# A nanobody against an SRPBCC family protein, side chain by side chain

The target, an SRPBCC family protein from Micrococcaceae: MHRRVEVHGAVSPEVAWTRYERFDAWPGWAPHIRRVEADGEVIHPGARGTVHGPAGLRVPFRIDSVDPARCTWSWTVWVPGSRLILFHDLAAEGTGTRAGVDLDGPAALVAPYAPFTRWPLRRLVRPAGD

The starting nanobody: QVQLVESGGGMVQPGGSLRLSCAASGFTFSNYGMAWVRRAPGKGPEWVSTIRAVEGTTYYADSVKGRFTISRDNAKNTLYLQMNSLKPEDTALYYCARGRGITGYRGLEGLDYWGQGTQVTVSS

Backbone model:
């Protein structure tokens, strides 16, 4: 199953990109992520790690692609017996940013997760302190 | 193939200065924190200093704070350690090491690749 989600927010693409590329920034815009263990301090192709969520949930991942010039990146996350592939993009929209994500994987994962992603994406592109 | 090659060691009198360099290859240097570690004769490894990839934040062991300065040049894939006011107790083999991730900025935890080291000897 493939789904796309888009949101718009007031921060510039450069600000939103910084929030994506720094692993230690992820809990700040994605509150369902409590902490990240990862190779290196910034996203890069081949970096592996683990997202730690609520209730002790641990989600292994691999960064697949990173293109800072186009503001795109992708990663694979693993759940028991399956995986989800996420493709992220940012584009300038007015004085702010459109943030998009494409989800690819089993319908049992993608269908319920896709609408949930609006919440962290809105936080990704909102001004600090909001 | 991650490679870390240290240079710039030598003999120096107490109160002298040295600058160590570490040439990094086989990985994207700008994505990783880097550290200096030393091993004195007959002792285990001692963490000396760390510099983050993000914002270039620096950390120092109390024994070297104010005398040593860690820095990096991401364009040259090079880590540096400026050592001033050297003491006999600074005599050691100095290693360049890569930080695996965003944890363990103080100490040996999280250092995944190490160079072969460069000898620093401080004696009269």
């Amino acid at each position: 199953m493939h789904r796309r989600v888009e949101v718009h927010g007031a921060v510039s693409p450069e600000v939103a990109w910084t929030r994506y590329e720094r692993f230690d920034a992820w809990p700040g815009w994605a509150p369902h992520i409590r902490r990240v263990e990862a190779d290196g301090e910034v996203i890069h192709p081949g970096a592996r790690g683990t997202v730690h969520g609520p209730a002790g949930l641990r989600v292994p991942f691999r960064i697949d692609s990173v293109d800072p010039a186009r503001c795109t990146w992708s990663w694979t996350v693993w759940v028991p017996g399956s995986r989800l592939i996420l493709f992220h993009d940012l584009a300038a929209e007015g004085t702010g940013t459109r943030a998009g994500v494409d989800l690819d994987g089993p319908a049992a994962l993608v269908a319920p997760y896709a609408p949930f992603t609006r919440w962290p994406l809105r936080r990704l592109v909102r001004p600090a302190g909001d | 193939q991650v490679q870390l090659v240290e240079s710039g060691g030598g003999m120096v009198q107490p109160g002298g200065s040295l600058r160590l360099s570490c040439a990094a290859s086989g990985f994207t240097f700008s994505n990783y924190g880097m550290a200096w570690v030393r091993r004195a004769p007959g002792k285990g490894p001692e963490w000396v200093s760390t510099i983050r990839a993000v914002e270039g934040t620096t950390y120092y062991a109390d024994s070297v704070k104010g005398r040593f300065t860690i820095s990096r040049d991401n364009a040259k894939n090079t880590l540096y350690l400026q050592m001033n006011s050297l003491k006999p107790e600074d005599t050691a083999l100095y290693y360049c090491a890569r930080g695996r991730g965003i944890t363990g900025y103080r100490g040996l935890e999280g250092l995944d690749y190490w160079g072969q080291g460069t000898q620093v000897t401080v004696s009269s």

The site centred on the target's strand and loop from Val36 to His44, which include the acidic Glu37, Asp39 and Glu41. Beside them lay Arg22, Phe23 and Asp24. Residues are numbered sequentially along each chain, not by an antibody scheme.

The nanobody used all three binding loops. In CDR1, Asn31 and Tyr32 covered target residues Asp39 to His44. In CDR2, Arg52 formed salt bridges with target Asp24 and Glu41, and Glu55 with target Arg22. In CDR3, Ile102 rested against target Phe23, Asp24 and Glu41.

All structures and binding effects here were computed, not measured. Each design was built from the best design so far.

## CDR2 and its neighbouring loops

The first mutation was valine 54 to asparagine, in CDR2, and predicted binding worsened sharply. Val54 had leaned against target Arg22 while its backbone hydrogen-bonded to Glu41. The variant could not be placed reliably on the target, so the cause was uncertain, though a polar amide may have been a poor substitute for valine's compact hydrocarbon. Valine stayed.

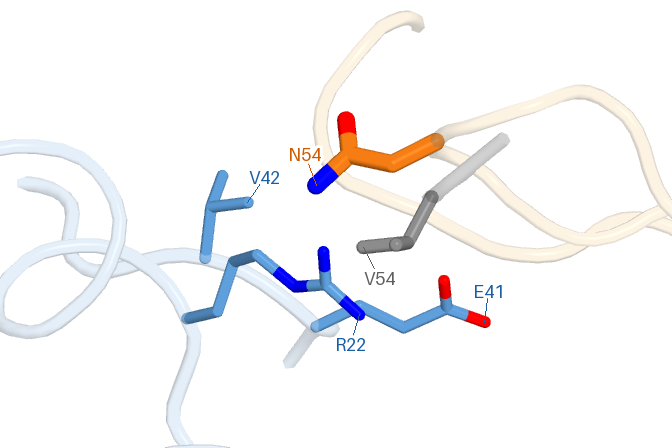
Valine 54 to asparagine, overlaid on the earlier pose, with the old side chain gray, the new one orange, and target Arg22, Glu41 and Val42 blue. Dashes in these pictures mark polar contacts in a single prediction; only those that persist from model to model count as bonds in the text.

Changing tyrosine 32 to tryptophan in CDR1, with isoleucine 102 to lysine and tyrosine 105 to phenylalanine in CDR3, was likely an improvement. Trp32 still covered target Asp39 and Gly40 but lost tyrosine's contact with His44. Lys102 left the Phe23 patch and only grazed target Val36, while position 105 remained peripheral.

Nearby, the binder's Gly101 gained backbone hydrogen bonds to target Ala38 and Gly40, and Arg100 traded its backbone bond to Gly40 for contact with Ala38. A better-seated CDR3 may explain the gain, though no single mutation could be credited. All three were carried forward.

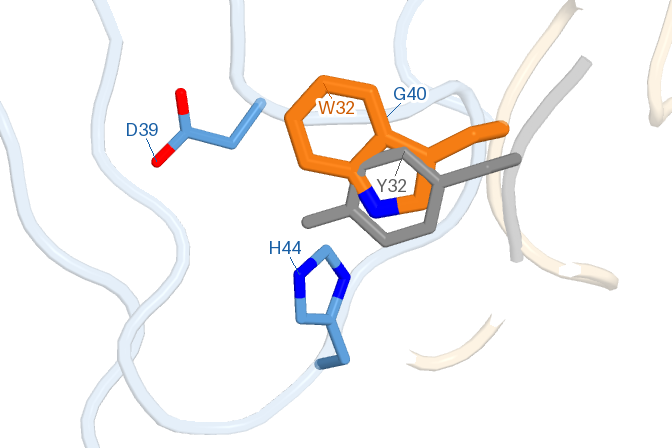
Tyrosine 32 to tryptophan, beside target Asp39, Gly40 and His44.

With tryptophan 32 to tyrosine, arginine 52 to glutamate and glycine 101 to serine, one in each loop, the binder was expected to engage the target far less readily. No dependable bound structure emerged. The charge reversal was the natural suspect, since it put an acid where Arg52 had paired with target Asp24 and Glu41, but it was never tested alone. The design was dropped.

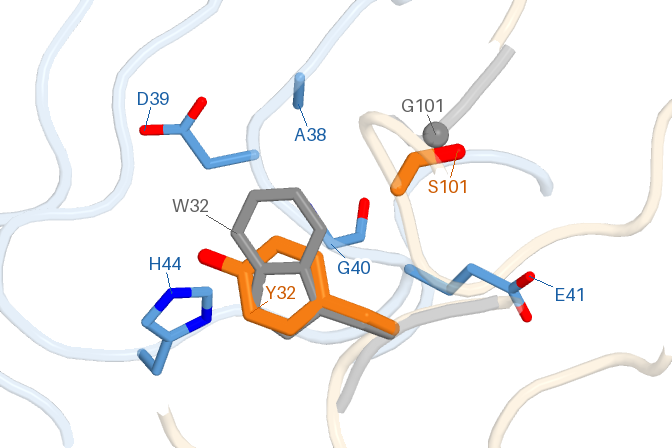
Glycine 101 to serine and tryptophan 32 to tyrosine, overlaid on the earlier pose near target Ala38 to Glu41 and His44.

## CDR3 beside target Ala38

Applied to CDR3, glycine 101 to tryptophan was predicted to benefit binding. The backbone bonds to target Ala38 and Gly40 survived, while the new ring lay against Phe23, Asp24, Val36 and Glu41 and hydrogen-bonded to the Val36 backbone. It probably helped by covering the patch that Ile102 once occupied. The binder's Arg100 also gained a hydrogen bond to the backbone of target Arg48. This became the best design so far.

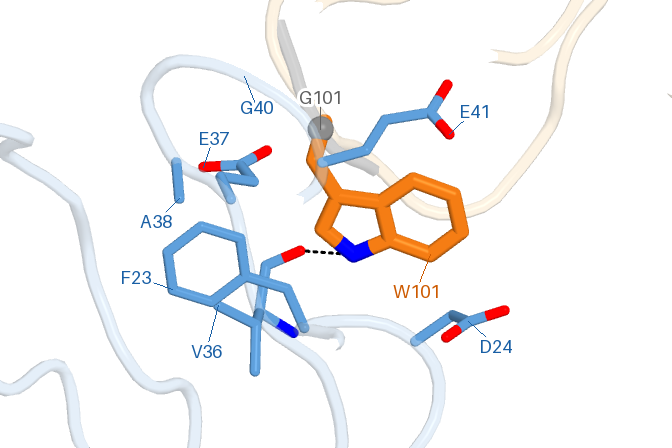
Glycine 101 to tryptophan, among target Phe23, Asp24, Val36 and Glu41.

Taken alone, the arginine 100 to isoleucine variant was predicted to bind less tightly than the best design so far. Arg100 had touched target Ala38, formed a salt bridge with Asp39 and reached the Arg48 backbone. Isoleucine, shorter and uncharged, merely brushed Ala38 to Gly40, suggesting that arginine's polar contacts mattered. Arginine was retained.

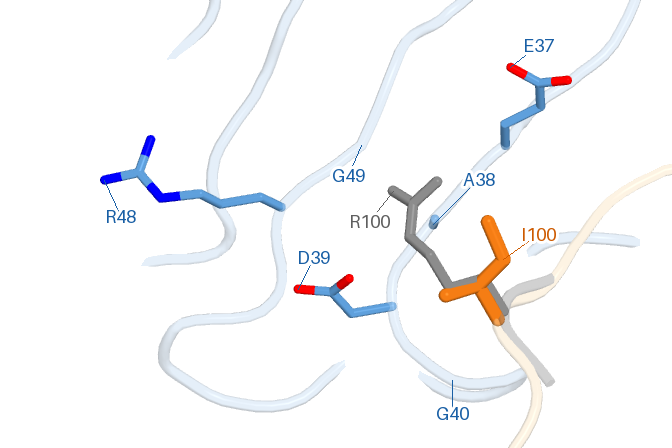
Arginine 100 to isoleucine, near target Ala38, Asp39 and Arg48.

## Around the target's acidic loop

Next came valine 54 to lysine and glutamate 55 to aspartate in CDR2, with glutamate 109 to glycine in CDR3: computed binding worsened greatly. Lys54 lay against target Val42, without valine's contact with Arg22 or its backbone bond to Glu41. Asp55 kept the salt bridge to Arg22, and Gly109 removed a negative charge near target Glu37. Position 54 therefore looked the likeliest cause, although the combination could not prove it. None of the three was kept.

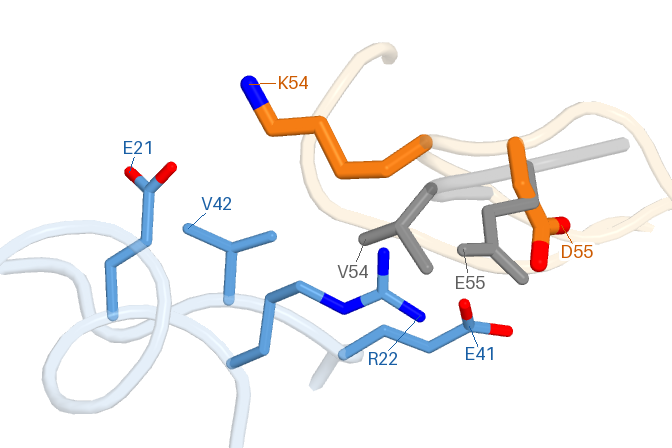
Valine 54 to lysine and glutamate 55 to aspartate, near target Arg22, Glu41 and Val42.

Glycine 33 to tyrosine, in CDR1, was likely a wash. Despite its size, tyrosine only skimmed target Glu41, as glycine had. Contacts elsewhere shifted both ways: the binder's Asn31 met target His44, for example, while Trp101 lost touch with Glu41. Glycine remained.

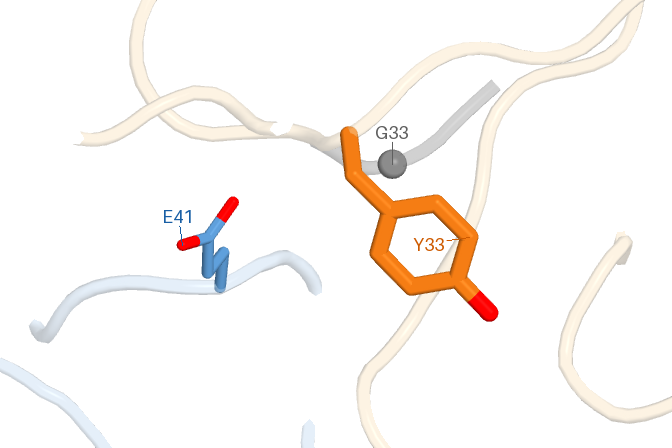
Glycine 33 to tyrosine, beside target Glu41.

Carrying arginine 100 to serine in CDR3, the nanobody was modelled as binding much less readily, and its position on the target was unresolved. Serine has neither the charge nor the reach to replace the salt bridge with target Asp39, which fitted the isoleucine result. Arg100 stayed again.

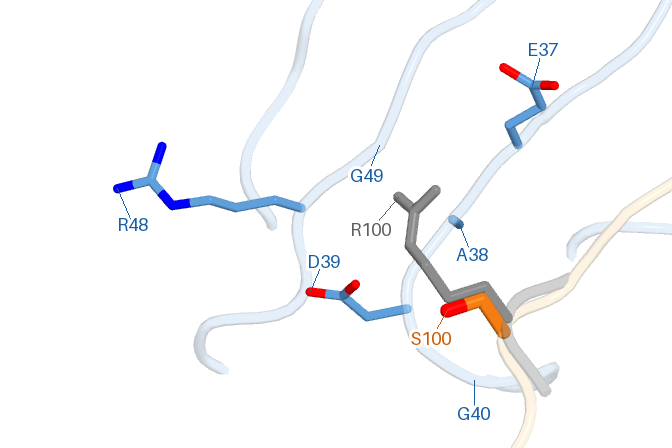
Arginine 100 to serine, overlaid on the earlier pose near target Ala38, Asp39 and Arg48.

In CDR2, alanine 53 to tyrosine was predicted to be highly detrimental. The backbone hydrogen bond to target Glu41 persisted, but the side chain now met Val42 instead of Glu41. A bulky ring may not fit where alanine's methyl group sat, though this modest shift did not fully explain so large a loss. The mutation was discarded.

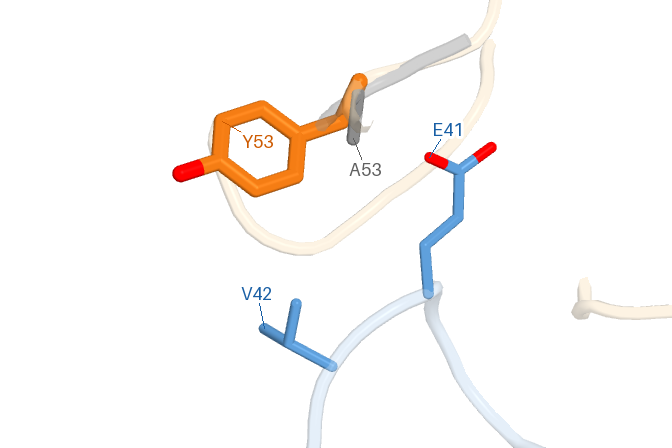
Alanine 53 to tyrosine, beside target Glu41 and Val42.

## The patch at target Phe23

On its own, tryptophan 101 to methionine in CDR3 was expected to give tighter binding than the best design so far. Methionine preserved the backbone bonds to target Ala38 and Gly40 and the contacts with Phe23, Asp24 and Glu41. It gave up Val36, hydrogen bond included, and settled against Ala38.

A flexible, nonpolar chain may have fitted this patch more comfortably than a rigid ring. A close approach between the positive charges of binder Arg52 and target Arg22 also disappeared. Met101 was carried forward.

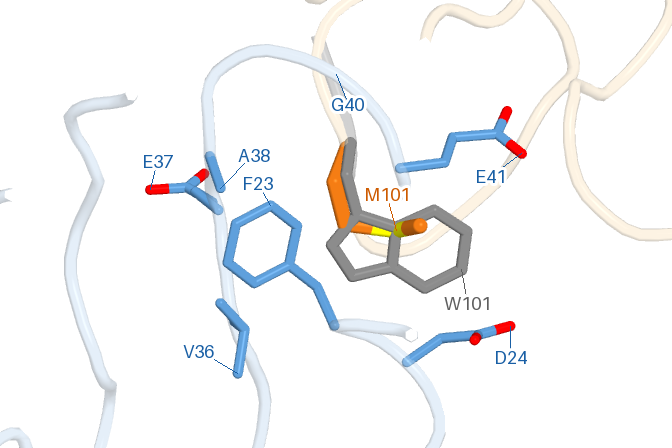
Tryptophan 101 to methionine, among target Phe23, Asp24, Val36, Ala38 and Glu41.

The next design combined tryptophan 32 to tyrosine, arginine 100 to lysine and methionine 101 to glycine, and predicted binding fell steeply. Tyr32 added a hydrogen bond to target His44, but CDR3 loosened. Lys100, though still positive, made no salt bridge with target Asp39, and Gly101 lost both methionine's side-chain contacts and its backbone bonds. Glycine had made those bonds earlier alongside Arg100, so the CDR3 mutations may have compounded each other. All were set aside.

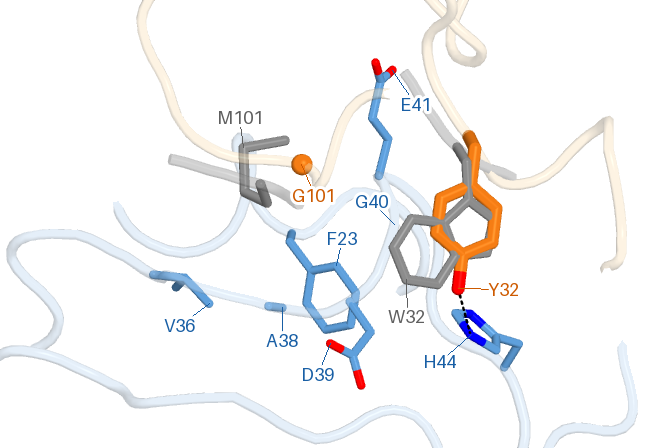
Methionine 101 to glycine and tryptophan 32 to tyrosine, near target Phe23, Ala38 to Glu41 and His44.

## The flanks of the site

Asparagine 31 to threonine, in CDR1, probably made little difference. Threonine kept the backbone bond to target Glu41 and the contact with Val42, adding hydrogen bonds to His44 and the Val42 backbone. Such bonds may earn little when they simply replace bonds to water. Asn31 stayed.

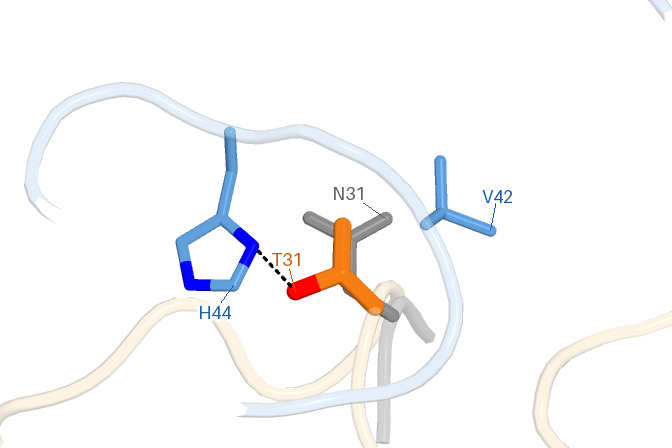
Asparagine 31 to threonine, beside target Val42 and His44.

With lysine 102 changed back to isoleucine, the nanobody was predicted to bind about as before. Lysine had hardly reached target Val36, and isoleucine hardly reached Glu37. With Met101 on the Phe23 patch, this CDR3 position seemed to have little to do. Lysine remained.

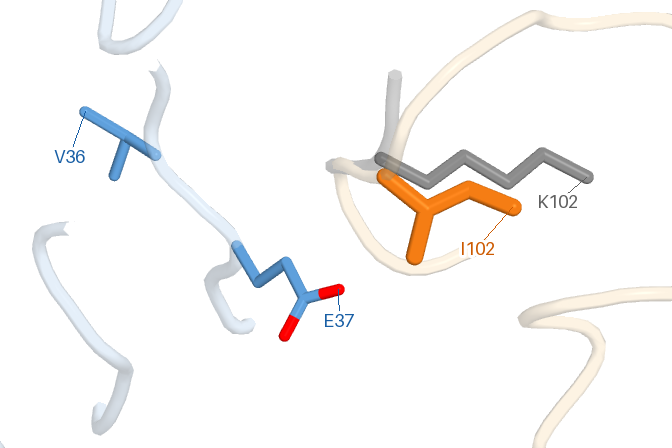
Lysine 102 to isoleucine, near target Val36 and Glu37.

Applied by itself, tryptophan 32 to tyrosine was computed to be roughly neutral. In this background both rings covered target Asp39, Gly40 and His44, and tyrosine's hydrogen bond to His44 brought no clear advantage. Either aromatic residue appeared adequate in CDR1, and tryptophan was kept.

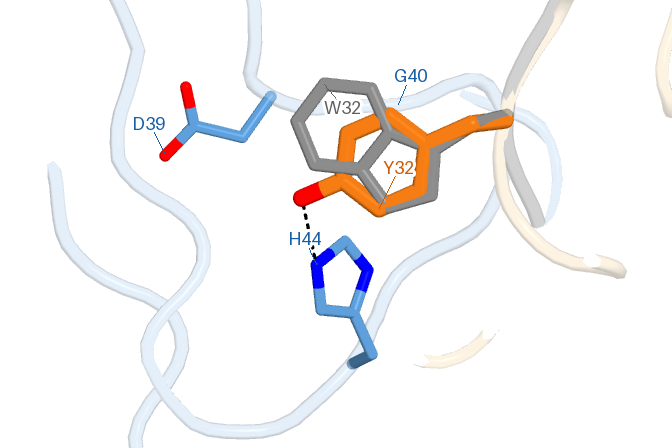
Tryptophan 32 to tyrosine, beside target Asp39, Gly40 and His44.

Taken alone, valine 54 to tryptophan in CDR2 was expected to weaken binding relative to the best design so far. The ring touched target Arg22 and Val42, but the backbone bond to Glu41 vanished. The binder's Glu55 also lost its salt bridge with Arg22, which now bonded to the Ala53 backbone. The extra bulk had plausibly disturbed this polar network, and valine stayed.

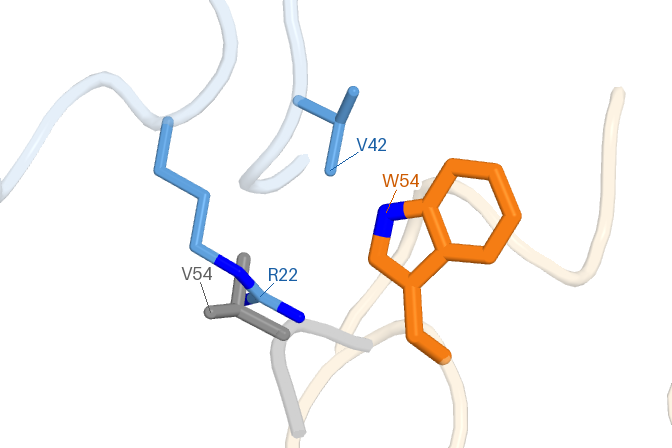
Valine 54 to tryptophan near target Arg22 and Val42, with the earlier binder overlaid on the new pose.

## What this target wants

The best design overall was the one that introduced Met101, on top of Trp32, Lys102 and Phe105. It had a confidently modelled interface and was predicted to bind far better than the starting nanobody.

Its sequence: QVQLVESGGGMVQPGGSLRLSCAASGFTFSNWGMAWVRRAPGKGPEWVSTIRAVEGTTYYADSVKGRFTISRDNAKNTLYLQMNSLKPEDTALYYCARGRMKTGFRGLEGLDYWGQGTQVTVSS

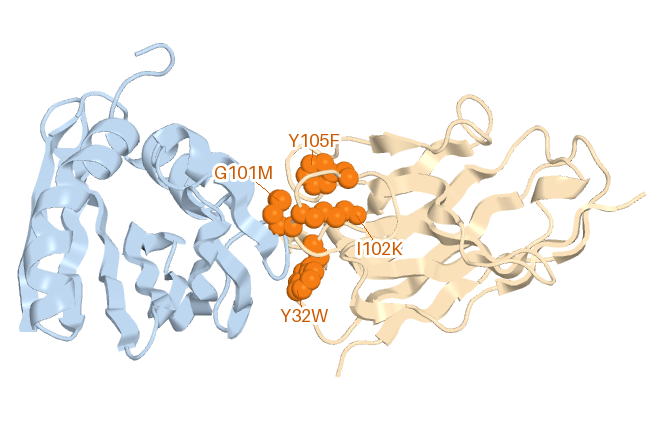
The final complex, with the target pale blue, the binder pale orange and side chains that differ from the start as orange spheres.

The predictions favored a CDR3 anchored by two neighbours. Position 100 did best as arginine, paired with target Asp39. Position 101 wanted a sizeable nonpolar side chain on the Phe23 patch, methionine ahead of tryptophan, with its backbone bonded to target Ala38 and Gly40.

In CDR2, they favored compact Ala53 and Val54, whose backbones held target Glu41, flanked by complementary charges: Arg52 for target Asp24 and Glu41, and Glu55 for Arg22. Those charges were never varied alone. Elsewhere there was latitude, with asparagine or threonine at 31, tyrosine or tryptophan at 32, glycine or tyrosine at 33, and lysine or isoleucine at 102.

The predictions argued against replacing Arg100, leaving position 101 without a side chain, putting a bulky ring at 53 or 54, making 54 polar and, more tentatively, placing an acid at 52 against an already acidic surface.